Substitutions in a minibinder against a Bradyrhizobium DUF982 protein

The surface covered by the binder was a largely hydrophobic patch on the helices of a DUF982 domain-containing protein from Bradyrhizobium, together with the loops bordering it. The starting design, an 86-residue minibinder, met this surface mainly through its second and third helices. All structures and binding outcomes were predictions, with no experimental measurements behind them.

Target sequence: MMTKRFAIRSDEPITVDTLERCLDCLAILMDQSPQGGEVYLAIFERLESELATAKAKEDMMERARVRAARFMQEHSIKK

Starting binder sequence: SEEEREAKEIAEREERKGVEKLRRIVREAKEGRGSSESALSLMMRIVATLLIVQSTADSEGLSEENKLRVLRRTEKELEKLLKEPQ

Structure prediction before any mutation:
Amino acid sequence: MMTKRFAIRSDEPITVDTLERCLDCLAILMDQSPQGGEVYLAIFERLESELATAKAKEDMMERARVRAARFMQEHSIKK
Amino acid sequence: SEEEREAKEIAEREERKGVEKLRRIVREAKEGRGSSESALSLMMRIVATLLIVQSTADSEGLSEENKLRVLRRTEKELEKLLKEPQ
Repeated sequence: MMTKRFAIRSDEPITVDTLERCLDCLAILMDQSPQGGEVYLAIFERLESELATAKAKEDMMERARVRAARFMQEHSIKK
Repeated sequence: SEEEREAKEIAEREERKGVEKLRRIVREAKEGRGSSESALSLMMRIVATLLIVQSTADSEGLSEENKLRVLRRTEKELEKLLKEPQ
């Protein structure tokens, strides 16, 4: 069977990584679409929006972790 | 020719497989809750299914014309399924 190098599994978790891979795959499908890819536009827009949300959430969580680490270090708290 | 007839039969078979899988995916989503994760999961499953249709057409050795025919038919069916009432 052909490798799954560019495949997205149907049971993959929704993460920044899987959303990015899915968007890359969908972009290829749209580019190769014999009918111009318009059927995929709503899906593409939704996936882009969700990717932006997932990235913003990751950034926020990282900022929170940095603040917690700084607080614990400044107050000599060990985890 | 016999080769063209056989190639057309293979392409038609792959069309049916893709269409049936898309119908199943959409039906399963309509039976689930309308949560944001359910809709997103549906979209990722649609993409995965279309990638499989494309890779299967490649592995079956379909001509470029027949691959485009499979994709065109599958896309039209997807369009119908997405327009159906929820």

Each variant was made from the best design up to that point, termed the parent, and was compared with it.

(1) For this binder, Met43Gln with Met44Thr was predicted to hinder binding severely. In the parent, these helix 2 methionines lay against the target, Met43 on Ile43 and Arg46, and Met44 on Thr18 and Cys22. The variant could not be placed reliably and was dropped. Polar side chains probably suited this patch poorly, although the two effects were not separated.

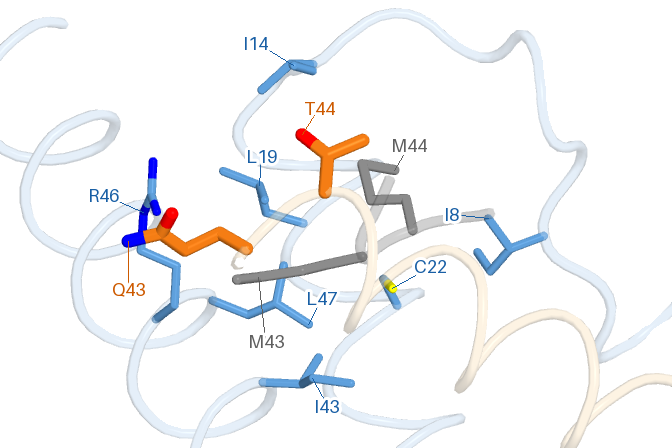
Met43Gln and Met44Thr laid onto the parent's pose, with old side chains gray, new ones orange, and target residues, including Cys22, Ile43 and Arg46, blue. The close-ups each come from a single predicted structure, whose polar contacts are dashed; only those that persist from model to model count as bonds in the text.

(2) Model output for Val47Met with Leu78Phe indicated impaired binding to the target. Binder Val47 had contacted target Cys22 and Leu26, while Leu78 in helix 3 had rested on target Val39 and Tyr40. Both replacements were hydrophobic but larger, so crowding was plausible, though no dependable structure was available to show it. The parent was kept.

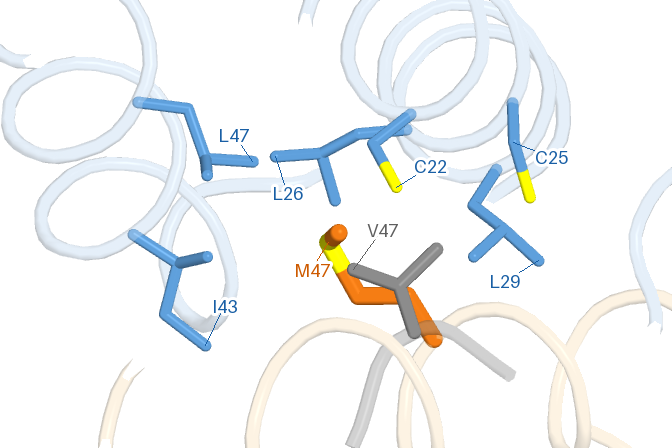
Val47Met with target Cys22, Cys25, Leu26 and Leu29.

(3) The Val47Ile variant, set against the parent, was predicted to be a stronger binder. Isoleucine kept the contacts with target Cys22 and Leu26. Nearby, binder Met43 reached target Leu47 and binder Met44 reached target Ile8, although binder Leu40 left target Leu19 and binder Ser36 lost a backbone hydrogen bond to target Arg46. One extra carbon on a side chain that remained β-branched may have filled the site more closely. This variant became the parent.

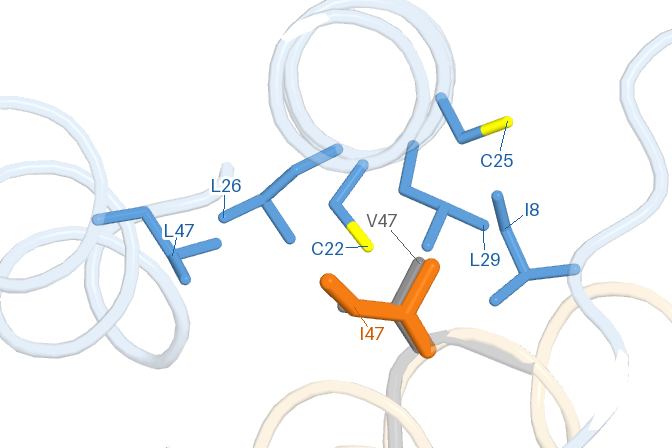
Val47Ile with target Ile8, Cys22, Leu26 and Leu47.

(4) According to the prediction, Leu51Gln made the binder worse at holding the target. Leu51, in helix 2, had packed against target Cys25 and Leu29. Glutamine kept Cys25 but exchanged Leu29 for target loop residues Phe6 and Ile8, hydrogen bonding to their backbone, and binder Met44 lost target Ile8. In this pose, the new bonds apparently did not repay the lost hydrophobic contact, and the variant was set aside.

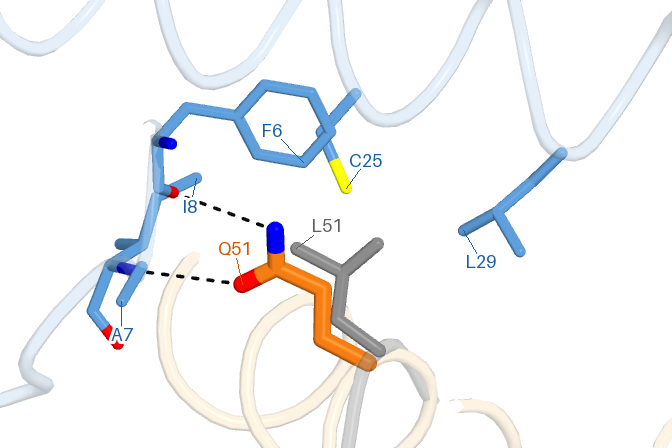
Leu51Gln with target Phe6, Ile8, Cys25 and Leu29.

(5) For this binder, Ser55Lys with Glu75Arg was computed to hinder binding greatly. Ser55 had no consistent partner, but Glu75 in helix 3 had hydrogen bonded to target Ser33, Gln35 and Tyr40. No credible complex emerged, and the parent stood. Replacing a hydrogen bond acceptor with a longer, positively charged donor probably broke that network, though the lysine may also have contributed.

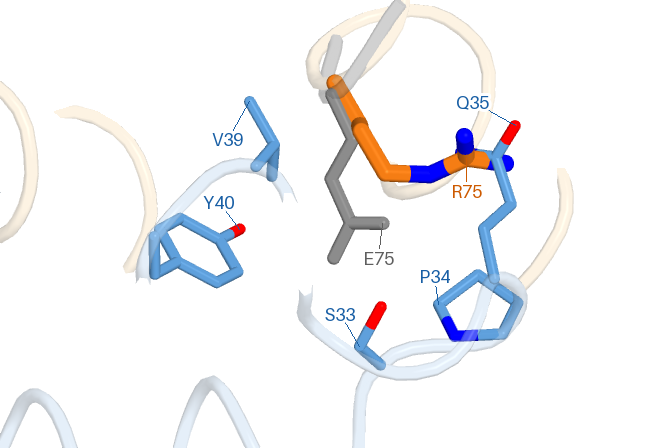
Glu75Arg laid onto the parent's pose, with target Ser33, Gln35 and Tyr40.

(6) Model output for Glu3Leu with Leu51Gln showed impaired binding. Position 3, in helix 1, made no lasting target contact with either side chain. Gln51 bonded to the backbone of target Ile8 and kept Cys25 but again gave up Leu29, which binder Gln54 now touched. The result resembled that of Leu51Gln alone, and neither substitution was kept.

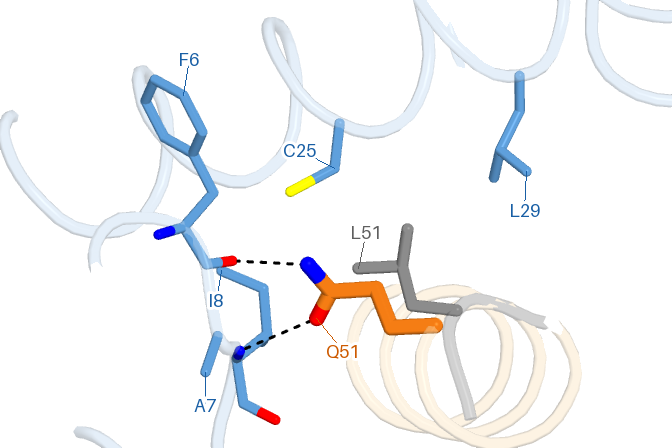
Leu51Gln beside target Phe6, Ala7, Ile8, Cys25 and Leu29.

(7) The variant carrying Gln54Tyr and Ser55His was predicted to be a far weaker binder than the parent. Binder Gln54 had donated or accepted a hydrogen bond at target Gln32, whereas Ser55 had no regular contact. Adjacent aromatic rings may have been hard to accommodate at this polar edge, but the placement was too uncertain to confirm it. The pair was discarded.

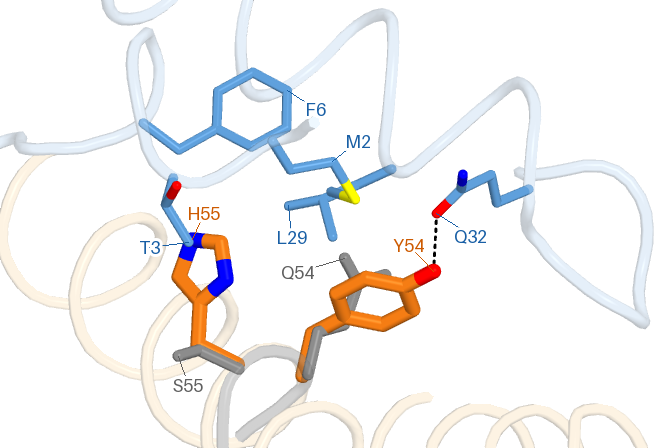
Gln54Tyr and Ser55His with target Phe6, Leu29 and Gln32.

(8) According to the prediction, Leu40Gln made the binder much worse at holding the target. Leu40, early in helix 2, had lain against target Ile14 and Glu50, and with glutamine there the model found no trustworthy pose. Because glutamine is similar in size but polar, this single substitution suggested that position 40 served as a hydrophobic anchor. Leucine was retained.

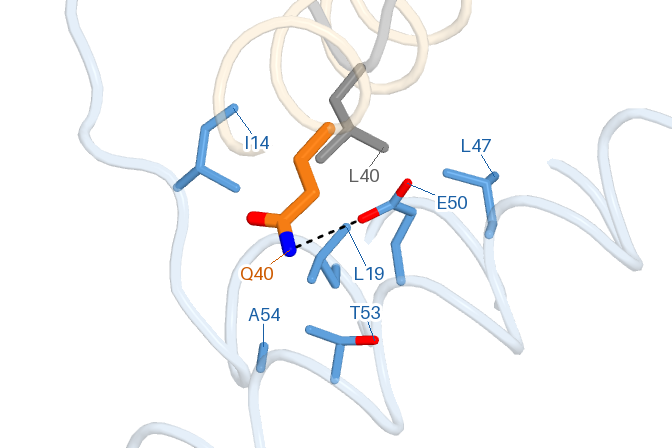
Leu40Gln with target Ile14, Leu19, Leu47 and Glu50.

(9) For this binder, Lys76Tyr was predicted to be roughly binding-neutral. Lys76 in helix 3 had packed against target Gln35, which the tyrosine only grazed. The ring thus found no substantial new surface, and the lysine contact appeared to matter little. The parent was unchanged.

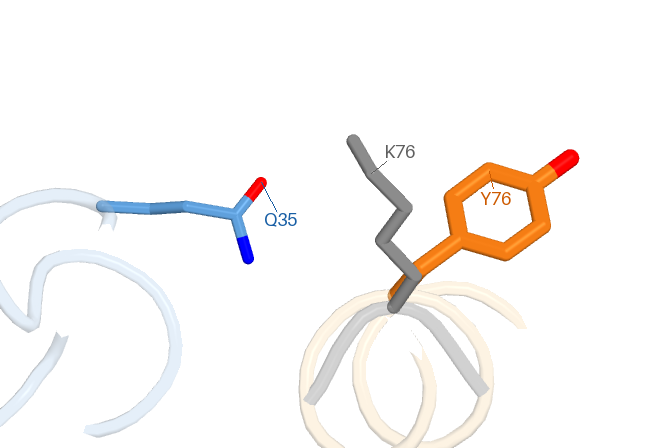
Lys76Tyr with target Gln35.

(10) Model output for Glu37Ile with Lys76Tyr indicated impaired binding. Position 37, at the start of helix 2, only brushed target Ile14 before and after, and Tyr76 again made marginal contact with target Gln35. Since Lys76Tyr alone had been about neutral, the loss pointed to Glu37Ile or to the combination, but the contacts did not explain it. Neither was carried forward.

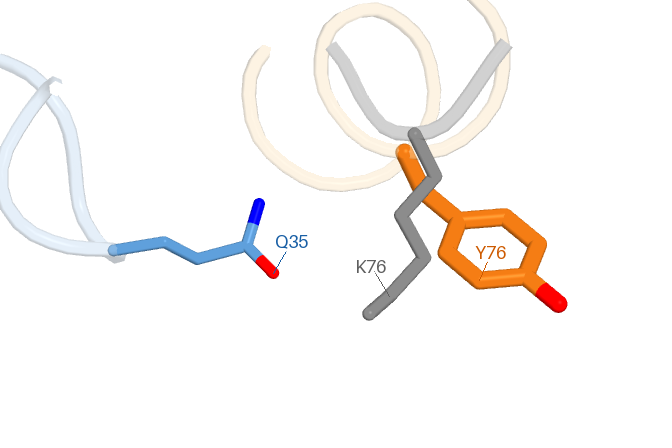
Lys76Tyr beside target Gln35.

(11) The variant carrying Gln54Arg and Arg72Tyr, set against the parent, was computed to be a stronger binder. Arg54 preserved the hydrogen bond to target Gln32. Tyr72 in helix 3 lay on target Pro34 and Gln35, as the arginine had, but lacked its backbone hydrogen bond to Gln35. Aromatic rings often stack well on proline, yet the contacts showed no clear gain and neither substitution could be credited alone. Both entered the parent.

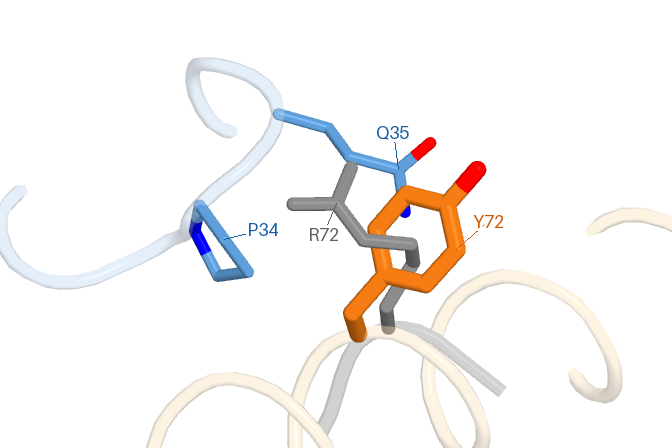
Arg72Tyr with target Pro34 and Gln35.

(12) According to the prediction, Glu79Leu left the binder worse at holding the target. Leucine, in helix 3, packed against target Val39, which the glutamate had scarcely reached, while binder Lys76 lost a hydrogen bond to target Gln35. The glutamate may have helped position that lysine or stabilize the helix. The added hydrophobic contact brought no net benefit, and Glu79 was kept.

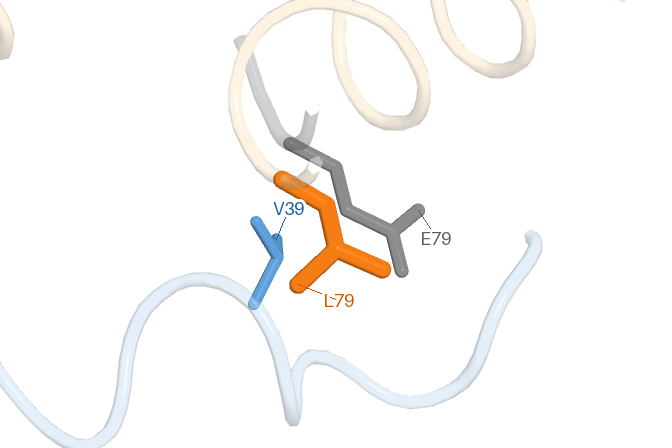
Glu79Leu with target Val39.

(13) For this binder, Leu51Gln with Leu78Asp was predicted to help binding greatly. Asp78 gave up the leucine's contacts with target Val39 and Tyr40, and the pose shifted. Helix 1 now engaged, with binder Glu15 hydrogen bonding to target Tyr40, binder Val19 packing on the same residue, and binder Leu22 meeting target Ile43. Gln51 left target Leu29, lay against Arg5, Phe6 and Cys25, and bonded to the Phe6 backbone. Binder Met43 lost target Ile43, and binder Leu50 lost target Leu29 and Tyr40. Leu51Gln had been unfavorable earlier, so the charge at position 78 may have released helix 3 and allowed a pose that suited glutamine, although Leu78Asp was never tested alone. This variant became the parent.

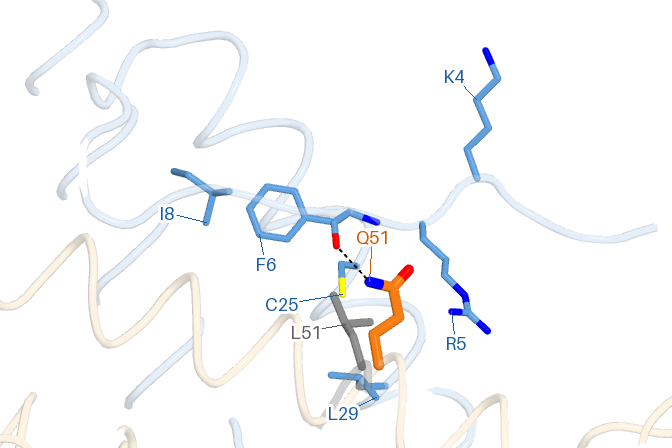
Leu51Gln with target Arg5, Phe6, Cys25 and Leu29.

(14) Model output for Arg16Leu with Ile47Val showed severely impaired binding. Arg16 in helix 1 had only skimmed target Gln35, whereas Ile47 had sat among target Cys22, Cys25 and Leu26. The variant had no reliable pose and was dropped. Poorer filling by valine would agree with variant 3, but an effect of Arg16Leu could not be excluded.

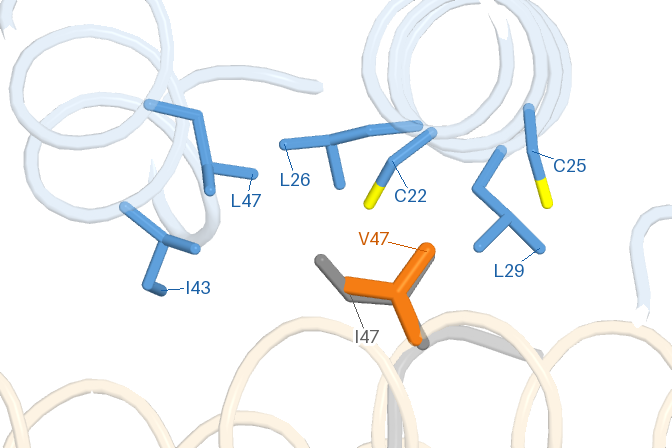
Ile47Val with target Cys22, Cys25 and Leu26.

(15) The variant carrying Val26Ser and Leu40Gln was predicted to be a much weaker binder than the parent. Val26 in helix 1 had covered target Ile43 and Arg46, and Leu40 had contacted target Ile14, Leu19 and Glu50. With both made polar, no convincing complex formed, and the parent was retained. Leu40Gln had been very damaging by itself in variant 8, so the cost of Val26Ser remained unknown.

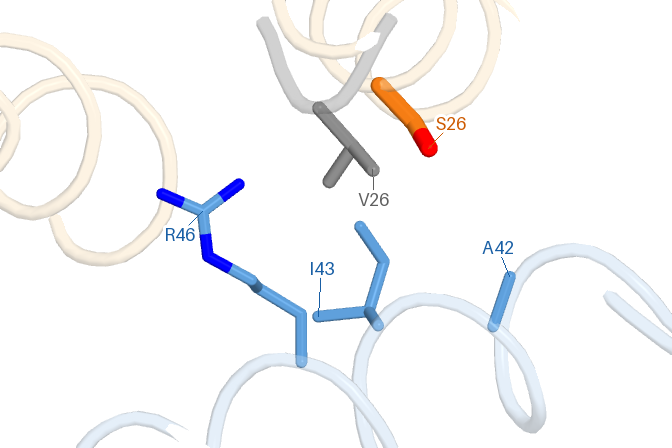
Val26Ser with target Ala42, Ile43 and Arg46.

(16) According to the prediction, Gln51Leu with Arg54Gln, which restored two starting residues, made the binder far worse at holding the target. Leu51 packed against target Cys25, Ile28 and Leu29 but abandoned Arg5 and Phe6. Arg54 had bonded to the backbone of target Leu29 and Gln32, and glutamine kept only the latter. Binder Arg45 also lost target Ile8. New contacts from binder Glu12, Glu15 and Leu50 to target Pro34, Ser33 and Leu29, respectively, did not compensate. The shifted pose seemed to rely on backbone bonds from one or both positions, and the parent stood.

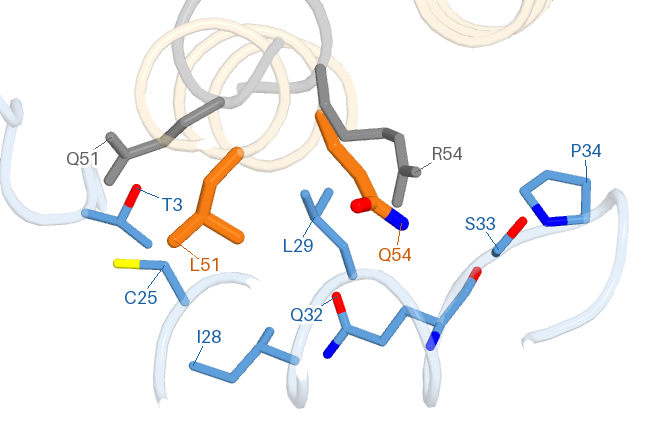
Gln51Leu and Arg54Gln with target Cys25, Ile28, Leu29 and Gln32.

(17) For this binder, Leu22Ile with Glu37Gln was computed to hinder binding severely. Gln37 touched target Ile14 as the glutamate had, but the pose moved, and both Ile22 and binder Val26 lost target Ile43, which binder Met43 regained. Binder Met44 and Arg45 lost target Phe6 and Ile8, respectively. Branching nearer the backbone at position 22 may have unseated helix 1, though this was not isolated. The variant was rejected.

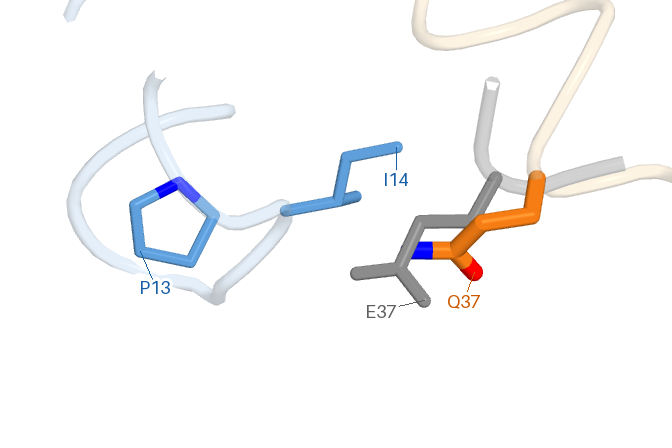
Glu37Gln with target Pro13 and Ile14.

(18) Model output for Val19Ala with Gln51Gly indicated greatly impaired binding. The substitutions shortened the side chain that had rested on target Tyr40 and removed the one that had bridged target Arg5, Phe6 and Cys25. Glycine also tends to destabilize helices. Any of these effects could explain why the binder was no longer placed with confidence, and the parent was kept.

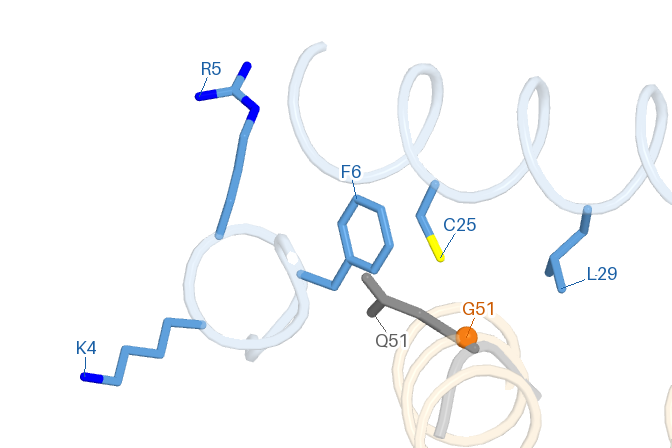
Gln51Gly with target Arg5, Phe6 and Cys25.

The best design overall was variant 13, which carried Val47Ile, Leu51Gln, Gln54Arg, Arg72Tyr and Leu78Asp and was predicted to bind far better than the starting design, with a confidently modelled interface.

Final binder sequence: SEEEREAKEIAEREERKGVEKLRRIVREAKEGRGSSESALSLMMRIIATLQIVRSTADSEGLSEENKLRVLYRTEKEDEKLLKEPQ

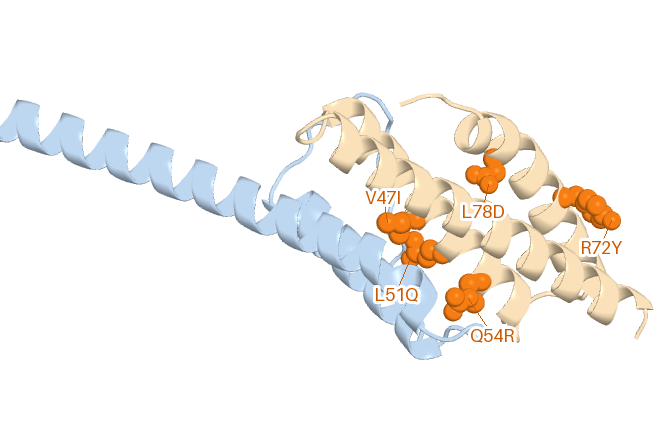
The whole final complex, with the target pale blue, the binder pale orange, and side chains that differ from the start as orange spheres.

The predictions favored a hydrophobic ridge on binder helix 2. Leu40 lay against target Ile14 and Leu19, Met44 spanned the surface from target Phe6 and Ile8 to Cys22, and Ile47 fitted among target Cys22, Cys25 and Leu26. Single substitutions supported leucine over glutamine at position 40 and isoleucine over valine at position 47. In the final pose, binder helix 1 took over from helix 3, placing nonpolar Val19, Leu22 and Val26 across target Tyr40 and Ile43, with Glu15 bonding to the tyrosine.

At the edge of this patch, the predictions favored long polar side chains able to reach the target backbone, namely binder Gln51 at target Phe6 and binder Arg54 at target Leu29 and Gln32. That evidence came from paired substitutions, and Gln51 was favorable only alongside Asp78. The changes to avoid, mostly also judged from pairs, were polar residues at binder positions 40, 43 and 44, aromatic rings at 54 and 55, and trimming or reshaping of the helix 1 contacts.